# Editing a minibinder against a Nonomuraea DUF4178 protein

The target is a DUF4178 domain-containing protein from Nonomuraea: MAAPVIAPGHAGTDYTDPRTIQVGDRIDVQGSPARVLGAMHVSWQGTQWIEYLLRDGSRRLQWLSVEVLDGDPPHLEVLLWTDVPTQGMVPAKSMLIMEGVEFFPIERGTAAFRSEGDTGNPDRGLLDFADYRASDGRLLSFERIQGRSWTACYAQPLPPGSISIVRRAT

The starting design is an 84-residue minibinder: MSEELIDSFDIEADGHEFTVEVYRAERPPEDSDDGDELEEVFRVRFEAPDSGNFRMSIIPDVDDEEDLEEYLENLRSALEFLLQ

Structure prediction before any mutation:
């Protein structure tokens, strides 16, 4: 699945390249305001992506990820992550059931990260991940920073134009 | 005390030399319903003494030594990223 080619946008427009988000920016995500508290820069097998920690107007925290996907032309995948209560569940190497839905493994590994701003994570380290997809296309990801418990999130893909930068940090 | 050192080597990343040690160990599965069952795991420890404070110990999510070798090969690019 490929998103349209992303064109450069004006500051504060719908076509802001989300890779230009900086810690401290105020952004809109599908019309909802958020503050960017921190960023994790992640590297896996030579591919890099960015995860931004957002705080919305209700002070709820959410992660936003931005990755360049291969294609002709290349495009961005922008995902908004929603926490899933795991209660100690760990990612199975085969199919697993989460909330009554069957999820099948698609990728797992250990990635490197560097953090900036307030992420609640170390400045750098390794994280394990395991990604799964349901037959209806839903994406589930487990992540664990080495030495911590697994956490899990469902992904919500965001269409192009979902992100605008309202105010840049100084 | 069930860790056995099975490999040790140096790698260089971003001008720093890392010593990597690989151990074979046993532990209960994390999601086991049978607390007496043990599974074989690998522990990878790496340290860059000349950088002063970088030490990591991980248990790769791999099944055997062949998978471990692939994991370690991919990890080298990760180490370069960590040291930027």
């Amino acid at each position: 699945m490929a998103a349209p080619v992303i064109a450069p946008g004006h500051a504060g427009t719908d076509y802001t390249d989300p890779r230009t988000i900086q810690v401290g920016d105020r952004i809109d995500v599908q019309g909802s305001p958020a503050r960017v508290l921190g960023a994790m820069h992640v590297s896996w097998q030579g591919t890099q992506w960015i995860e931004y920690l957002l705080r919305d107007g209700s002070r709820r925290l959410q992660w936003l990820s931005v990755e360049v996907l291969d294609g002709d032309p290349p495009h961005l995948e922008v995902l908004l992550w929603t926490d899933v209560p795991t209660q100690g569940m760990v990612p199975a190497k085969s199919m697993l059931i989460m909330e009554g839905v069957e999820f099948f493994p698609i990728e797992r590994g250990t990635a490197a990260f560097r953090s900036e701003g307030d992420t609640g994570n170390p400045d750098r380290g390794l994280l394990d991940f395991a990604d799964y997809r349901a037959s209806d296309g839903r994406l589930l990801s487990f992540e664990r920073i080495q030495g911590r418990s697994w956490t899990a999130c469902y992904a919500q893909p965001l269409p192009p134009g979902s992100i605008s930068i309202v105010r840049r940090a100084t | 005390m069930s860790e056995e050192l099975i490999d040790s080597f140096d790698i260089e990343a971003d001008g720093h030399e890392f010593t990597v040690e690989v151990y074979r160990a046993e532990r209960p599965p994390e999601d086991s319903d049978d607390g007496d069952e043990l599974e074989e795991v690998f522990r990878v420890r790496f340290e860059a003494p000349d950088s002063g404070n970088f030490r990591m110990s991980i248990i790769p999510d791999v099944d055997d030594e062949e998978d471990l070798e692939e994991y370690l090969e991919n990890l080298r690019s990760a180490l370069e990223f960590l040291l930027q």

The site is a set of target strands and their neighbouring loops. The binder's helix sets Phe81 among target His41, Val42, Ser43, Gln48, Ala112, Phe113 and Arg114, while its strands cover target Leu126. An acidic binder loop meets target Lys93 and Arg108.

All structures and binding effects here are computed, not observed. Each variant is built on the best design so far, called the parent.

## p.Glu30Leu, p.Asp63Gln and p.Phe81Leu

Were the binder to take on p.Glu30Leu, p.Asp63Gln and p.Phe81Leu, the predicted result would be a large loss of binding. In the parent, Glu30 grazes target Val90 and Arg144, and Asp63 forms a salt bridge with target Lys93. The variant removes both charges along with the ring of Phe81. It yields no reliable bound structure, and no single edit can be blamed.

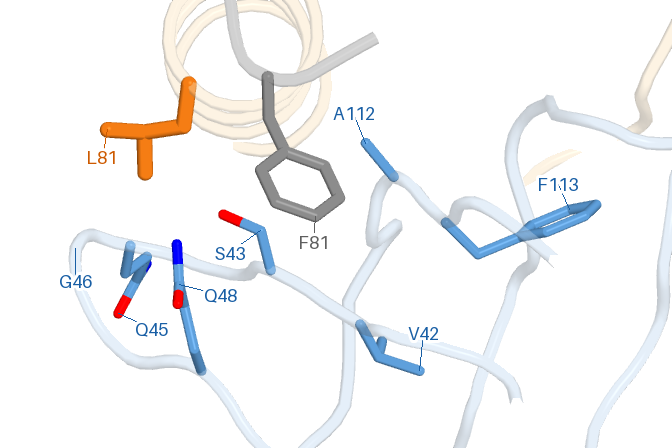
The p.Phe81Leu edit, old side chain gray and new orange, with target residues including Val42, Ser43 and Phe113 in blue. Dashes in these pictures mark polar contacts in a single prediction; a bond that most other predictions lack is treated as absent in the text.

## p.Phe81Ser

Grafting p.Phe81Ser onto the parent greatly loosens its predicted grip. The binder can no longer be placed with confidence, probably because small, polar serine cannot cover the surface that phenylalanine spans between target His41 and Arg114.

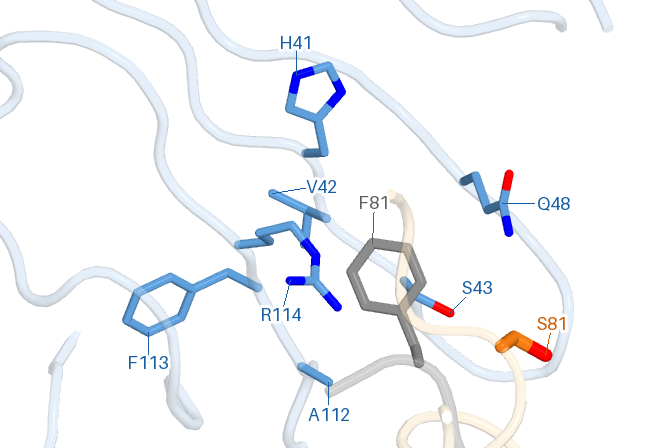
The p.Phe81Ser edit beside target His41, Ser43, Phe113 and Arg114.

## p.Met56Leu, p.Asn74Thr and p.Gln84Trp

Assuming the binder acquires p.Met56Leu, p.Asn74Thr and p.Gln84Trp, the complex is expected to be far less stable. The parent's Met56 rests against target Gly125 and Leu126, its Asn74 meets target Gln45, and its Gln84 has a backbone hydrogen bond with target Arg114. New branching or bulk could disturb any of these, but there is no dependable model to say which.

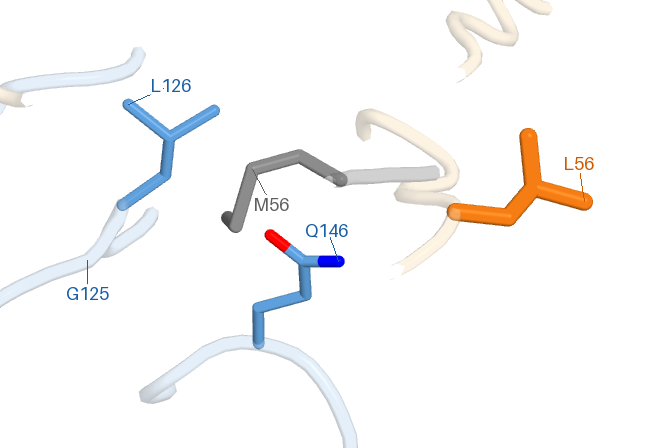
The p.Met56Leu edit near target Gly125, Leu126 and Gln146.

## p.Phe46Met

With p.Phe46Met in place, the binder appears to roughly match the parent in predicted binding. Methionine only brushes target Leu126, where phenylalanine sat firmly, and binder Leu82 loses touch with that leucine too. These contacts seem dispensable, but the edit brings no clear gain and is not kept.

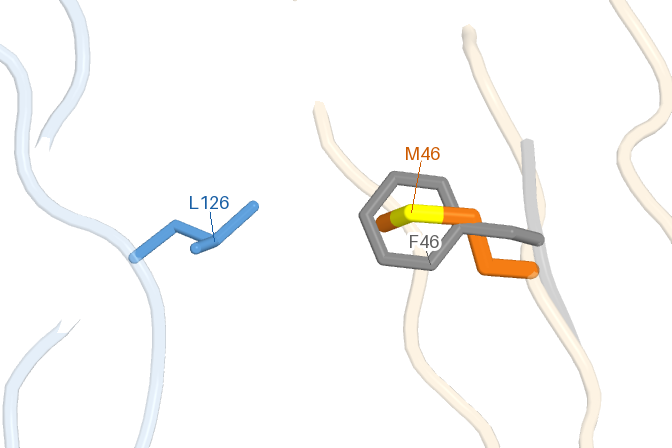
The p.Phe46Met edit beside target Leu126.

## p.Phe46Tyr, p.Asn74Arg and p.Phe81Leu

Relative to the parent, p.Phe46Tyr, p.Asn74Arg and p.Phe81Leu make a far poorer predicted binder. They add a hydroxyl near target Leu126, put a charge near target Gln45 and remove the ring beside target Phe113. No convincing complex emerges. The serine result makes binder position 81 a suspect, though leucine's effect is not isolated.

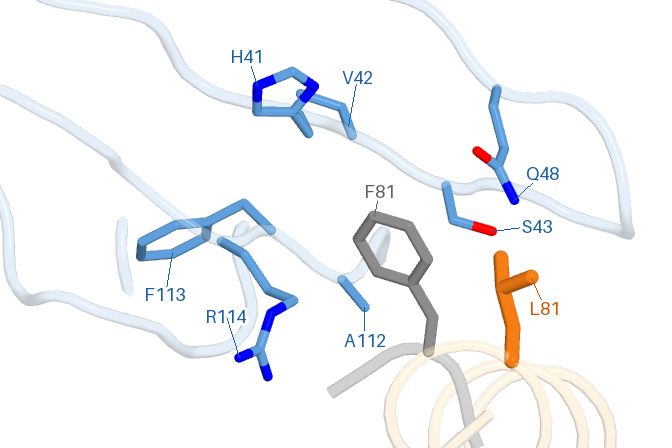
The p.Phe81Leu edit, overlaid on the parent's pose, with target His41, Ser43, Phe113 and Arg114.

## p.Phe9Tyr, p.Asn74His and p.Arg76Pro

Were the binder to adopt p.Phe9Tyr, p.Asn74His and p.Arg76Pro, computed binding would improve. Histidine lies against target Gln45 as asparagine did, while binder positions 9 and 76 have no lasting target contact before or after. Binder Asp61 gains a backbone hydrogen bond to target Thr110. Meanwhile, binder Phe46 and Leu82 leave target Leu126, and Leu82 stops leaning on target Arg124.

Proline can bend a helix and might shift the fit, but the contacts do not reveal which edit helps. All three carry forward into the new parent.

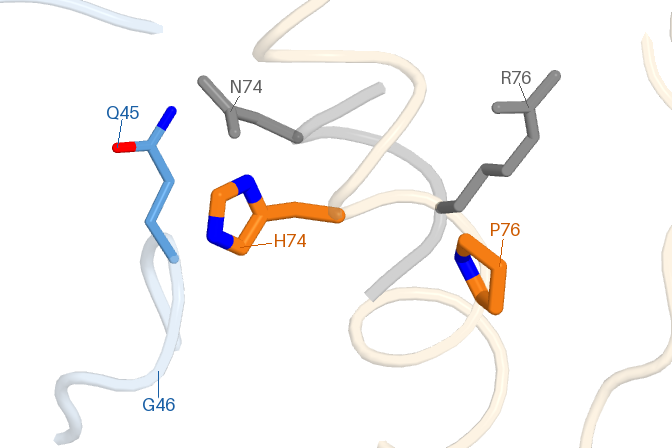
The p.Asn74His and p.Arg76Pro edits, with target Gln45 and Gly46.

## p.Phe81Trp

Grafting p.Phe81Trp onto the parent sharply weakens its modelled grip, leaving its position on the target uncertain. Tryptophan is still aromatic, but its larger ring system may not fit between target Ser43 and Phe113. Taken with serine, this suggests a spot that selects for phenylalanine's size and shape.

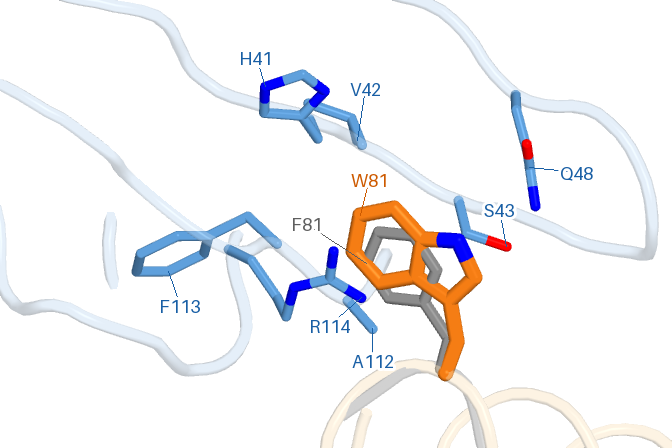
The p.Phe81Trp edit among target His41, Ser43, Phe113 and Arg114.

## p.Glu12Thr, p.Pro29Ala and p.His74Arg

Assuming the binder acquires p.Glu12Thr, p.Pro29Ala and p.His74Arg, the complex is predicted to be much less stable. Of the original binder residues, only His74 steadily touches the target, at Gln45, and the variant gives no trustworthy structure. Arginine at 74 has now featured in two steep losses, though always alongside other edits.

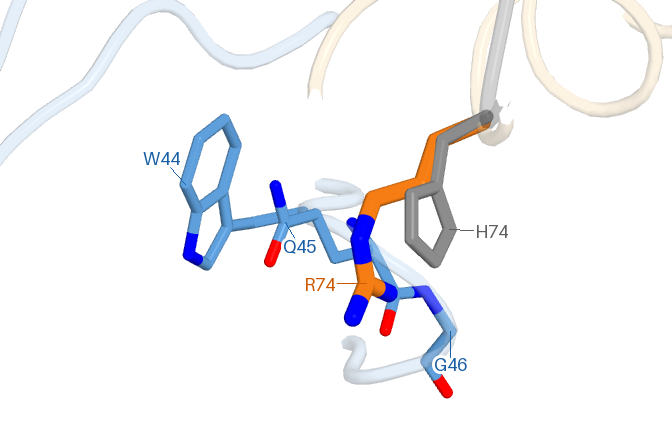
The p.His74Arg edit, overlaid on the parent's pose, near target Trp44, Gln45 and Gly46.

## p.Tyr71Phe

With p.Tyr71Phe in place, the binder is predicted to outbind the parent. The parent's tyrosine only skims target Thr110 and Leu126, whereas phenylalanine settles against Thr110. Dropping the hydroxyl plausibly lets the ring sit closer without the cost of burying a polar group. This variant becomes the parent.

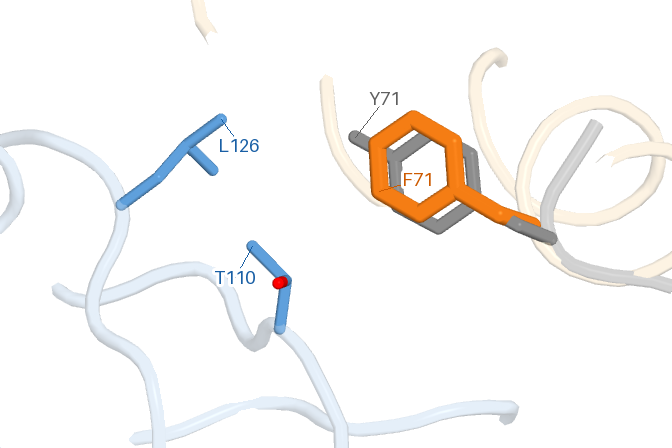
The p.Tyr71Phe edit beside target Thr110 and Leu126.

## p.Ile58Val

Relative to the parent, p.Ile58Val gives about the same predicted affinity. Valine retains isoleucine's contacts with target Leu126 and Gln146, and binder Met56 picks up target Gly125. A slightly shorter branched side chain seems sufficient, though the parent keeps isoleucine.

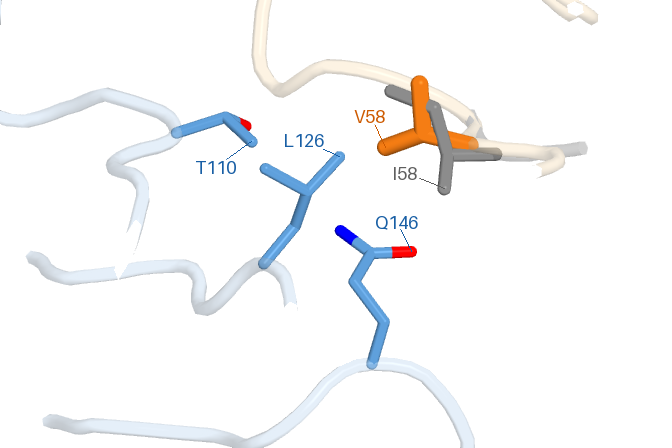
The p.Ile58Val edit near target Thr110, Leu126 and Gln146.

## p.Ile58Met

Were the binder to take on p.Ile58Met, predicted binding would fall. Methionine still meets target Leu126 and Gln146 and also reaches Thr110, but binder Ile59 loses its backbone hydrogen bond to Gln146. Isoleucine and valine both branch near the backbone and favor strands, so they may hold this segment in place better than flexible methionine.

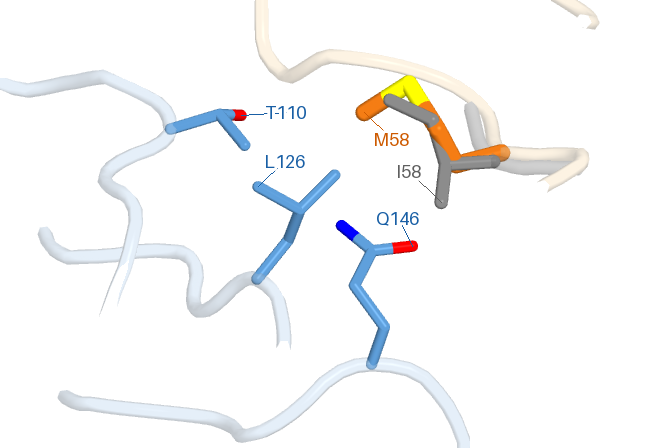
The p.Ile58Met edit near target Thr110, Leu126 and Gln146.

## p.Pro60Tyr

Grafting p.Pro60Tyr onto the parent leaves its computed grip essentially unchanged. Proline hardly reaches target Thr110, while tyrosine presses against it and forms a hydrogen bond. Binder Phe46 regains target Leu126, and binder Asp64 and Asp67 form salt bridges with target Lys93 and Arg108, respectively.

In exchange, binder Asp61 loses its bridge to target Arg108 and its contact with Gly109, and binder Glu30 leaves target Val90. The gains and losses may cancel, and the edit is not kept.

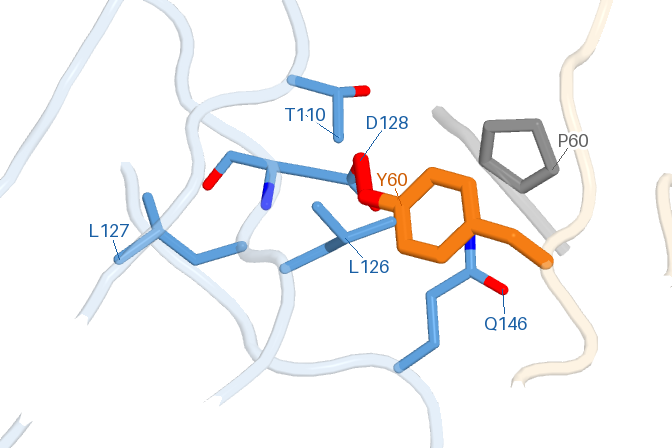
The p.Pro60Tyr edit, with the parent overlaid on the variant's pose, near target Thr110, Leu126 and Asp128.

## p.Met56Asn, p.Ile58Thr and p.Ala78Trp

Assuming the binder acquires p.Met56Asn, p.Ile58Thr and p.Ala78Trp, the modelled complex will be far less stable. Tryptophan spreads over target Ala111, Ala112 and Leu126, where alanine just grazed Ala112. However, binder Asn56 and Thr58 both lose target Leu126, with threonine only faintly touching target Gln146. Binder Ile59 also loses its hydrogen bond to Gln146.

Polar side chains likely make a poor cover for leucine, though the bulky tryptophan could also be displacing the strand.

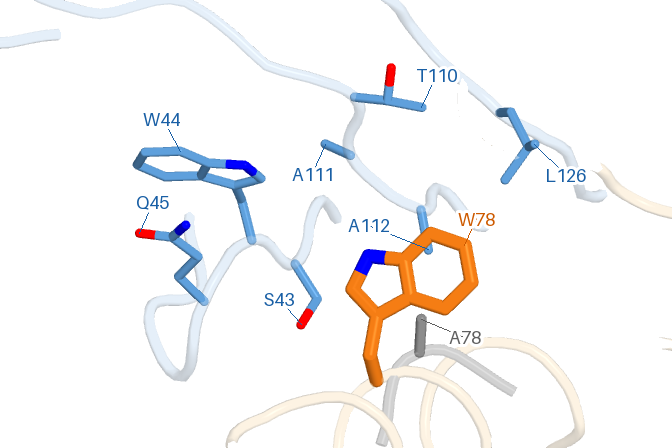
The p.Ala78Trp edit beside target Ala111, Ala112 and Leu126.

## p.Asp63Arg

With p.Asp63Arg in place, the binder is expected to underperform the parent. A salt bridge to target Lys93 gives way to a positive charge near target Arg108. Repulsion may unsettle more than this loop, since binder Ile58 and Ile59 let go of target Gln146, and binder Glu30 of target Val90.

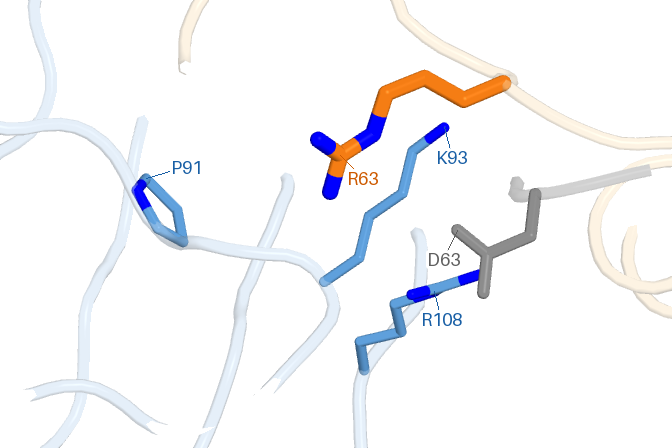
The p.Asp63Arg edit, with the parent overlaid on the variant's pose, near target Pro91, Lys93 and Arg108.

## p.Asp61Asn

Relative to the parent, p.Asp61Asn makes a better predicted binder. Asparagine trades the salt bridge with target Arg108 for a hydrogen bond and close packing, while keeping the contacts with target Gly109 and Thr110. It also meets target Asp128 and hydrogen-bonds to the backbone of target Phe129.

A neutral amide probably suits this spot because it can donate hydrogen bonds and approach Asp128 without repulsion. Binder Asp63 switches from target Lys93 to Arg108, so the arginine still has an acidic partner. The edit is kept.

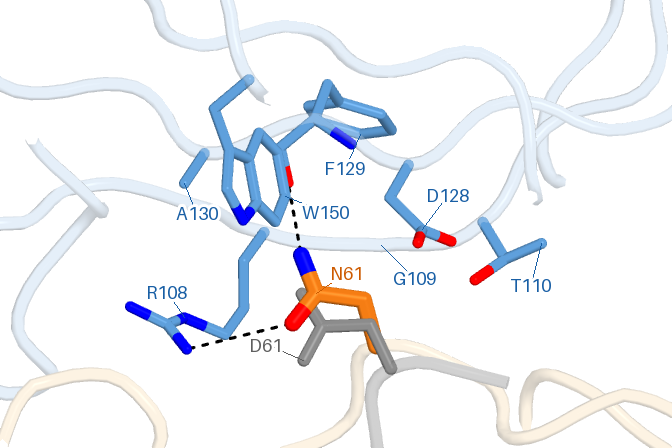
The p.Asp61Asn edit among target Arg108, Gly109, Thr110, Asp128 and Phe129.

## What this target wants

The best design overall combines p.Phe9Tyr, p.Asp61Asn, p.Tyr71Phe, p.Asn74His and p.Arg76Pro, and is predicted to bind far better than the start: MSEELIDSYDIEADGHEFTVEVYRAERPPEDSDDGDELEEVFRVRFEAPDSGNFRMSIIPNVDDEEDLEEFLEHLPSALEFLLQ

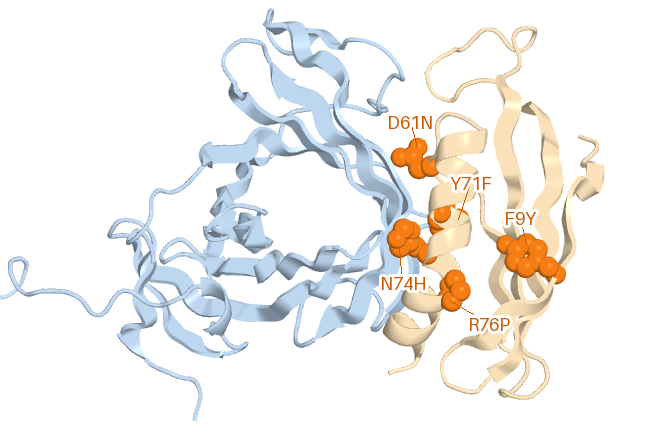
The final complex, target pale blue and binder pale orange, with side chains that differ from the start as orange spheres.

On the binder's helix, the predictions favor phenylalanine at 81, where both serine and tryptophan cost heavily, and another at 71 against target Thr110. Binder Leu82 and Gln84 add backbone hydrogen bonds to target Arg114. The binder's Tyr9, His74 and Pro76 are supported only as a group.

Over target Leu126, the models prefer hydrophobic side chains: methionine at binder position 56, though it is never edited alone, and branched isoleucine or valine rather than methionine at 58. Every variant seen to lose the neighbouring backbone hydrogen bond to target Gln146 fares worse, even with new contacts elsewhere.

Around the binder's loop, the predictions favor neutral asparagine at 61 and an acid rather than a positive charge at 63. Further out, binder Glu30 and Glu39 pair with target Arg144 and Lys93. The favored pattern is acidic partners for the target's basic residues, with a neutral hydrogen-bonding group where its own Asp128 lies close.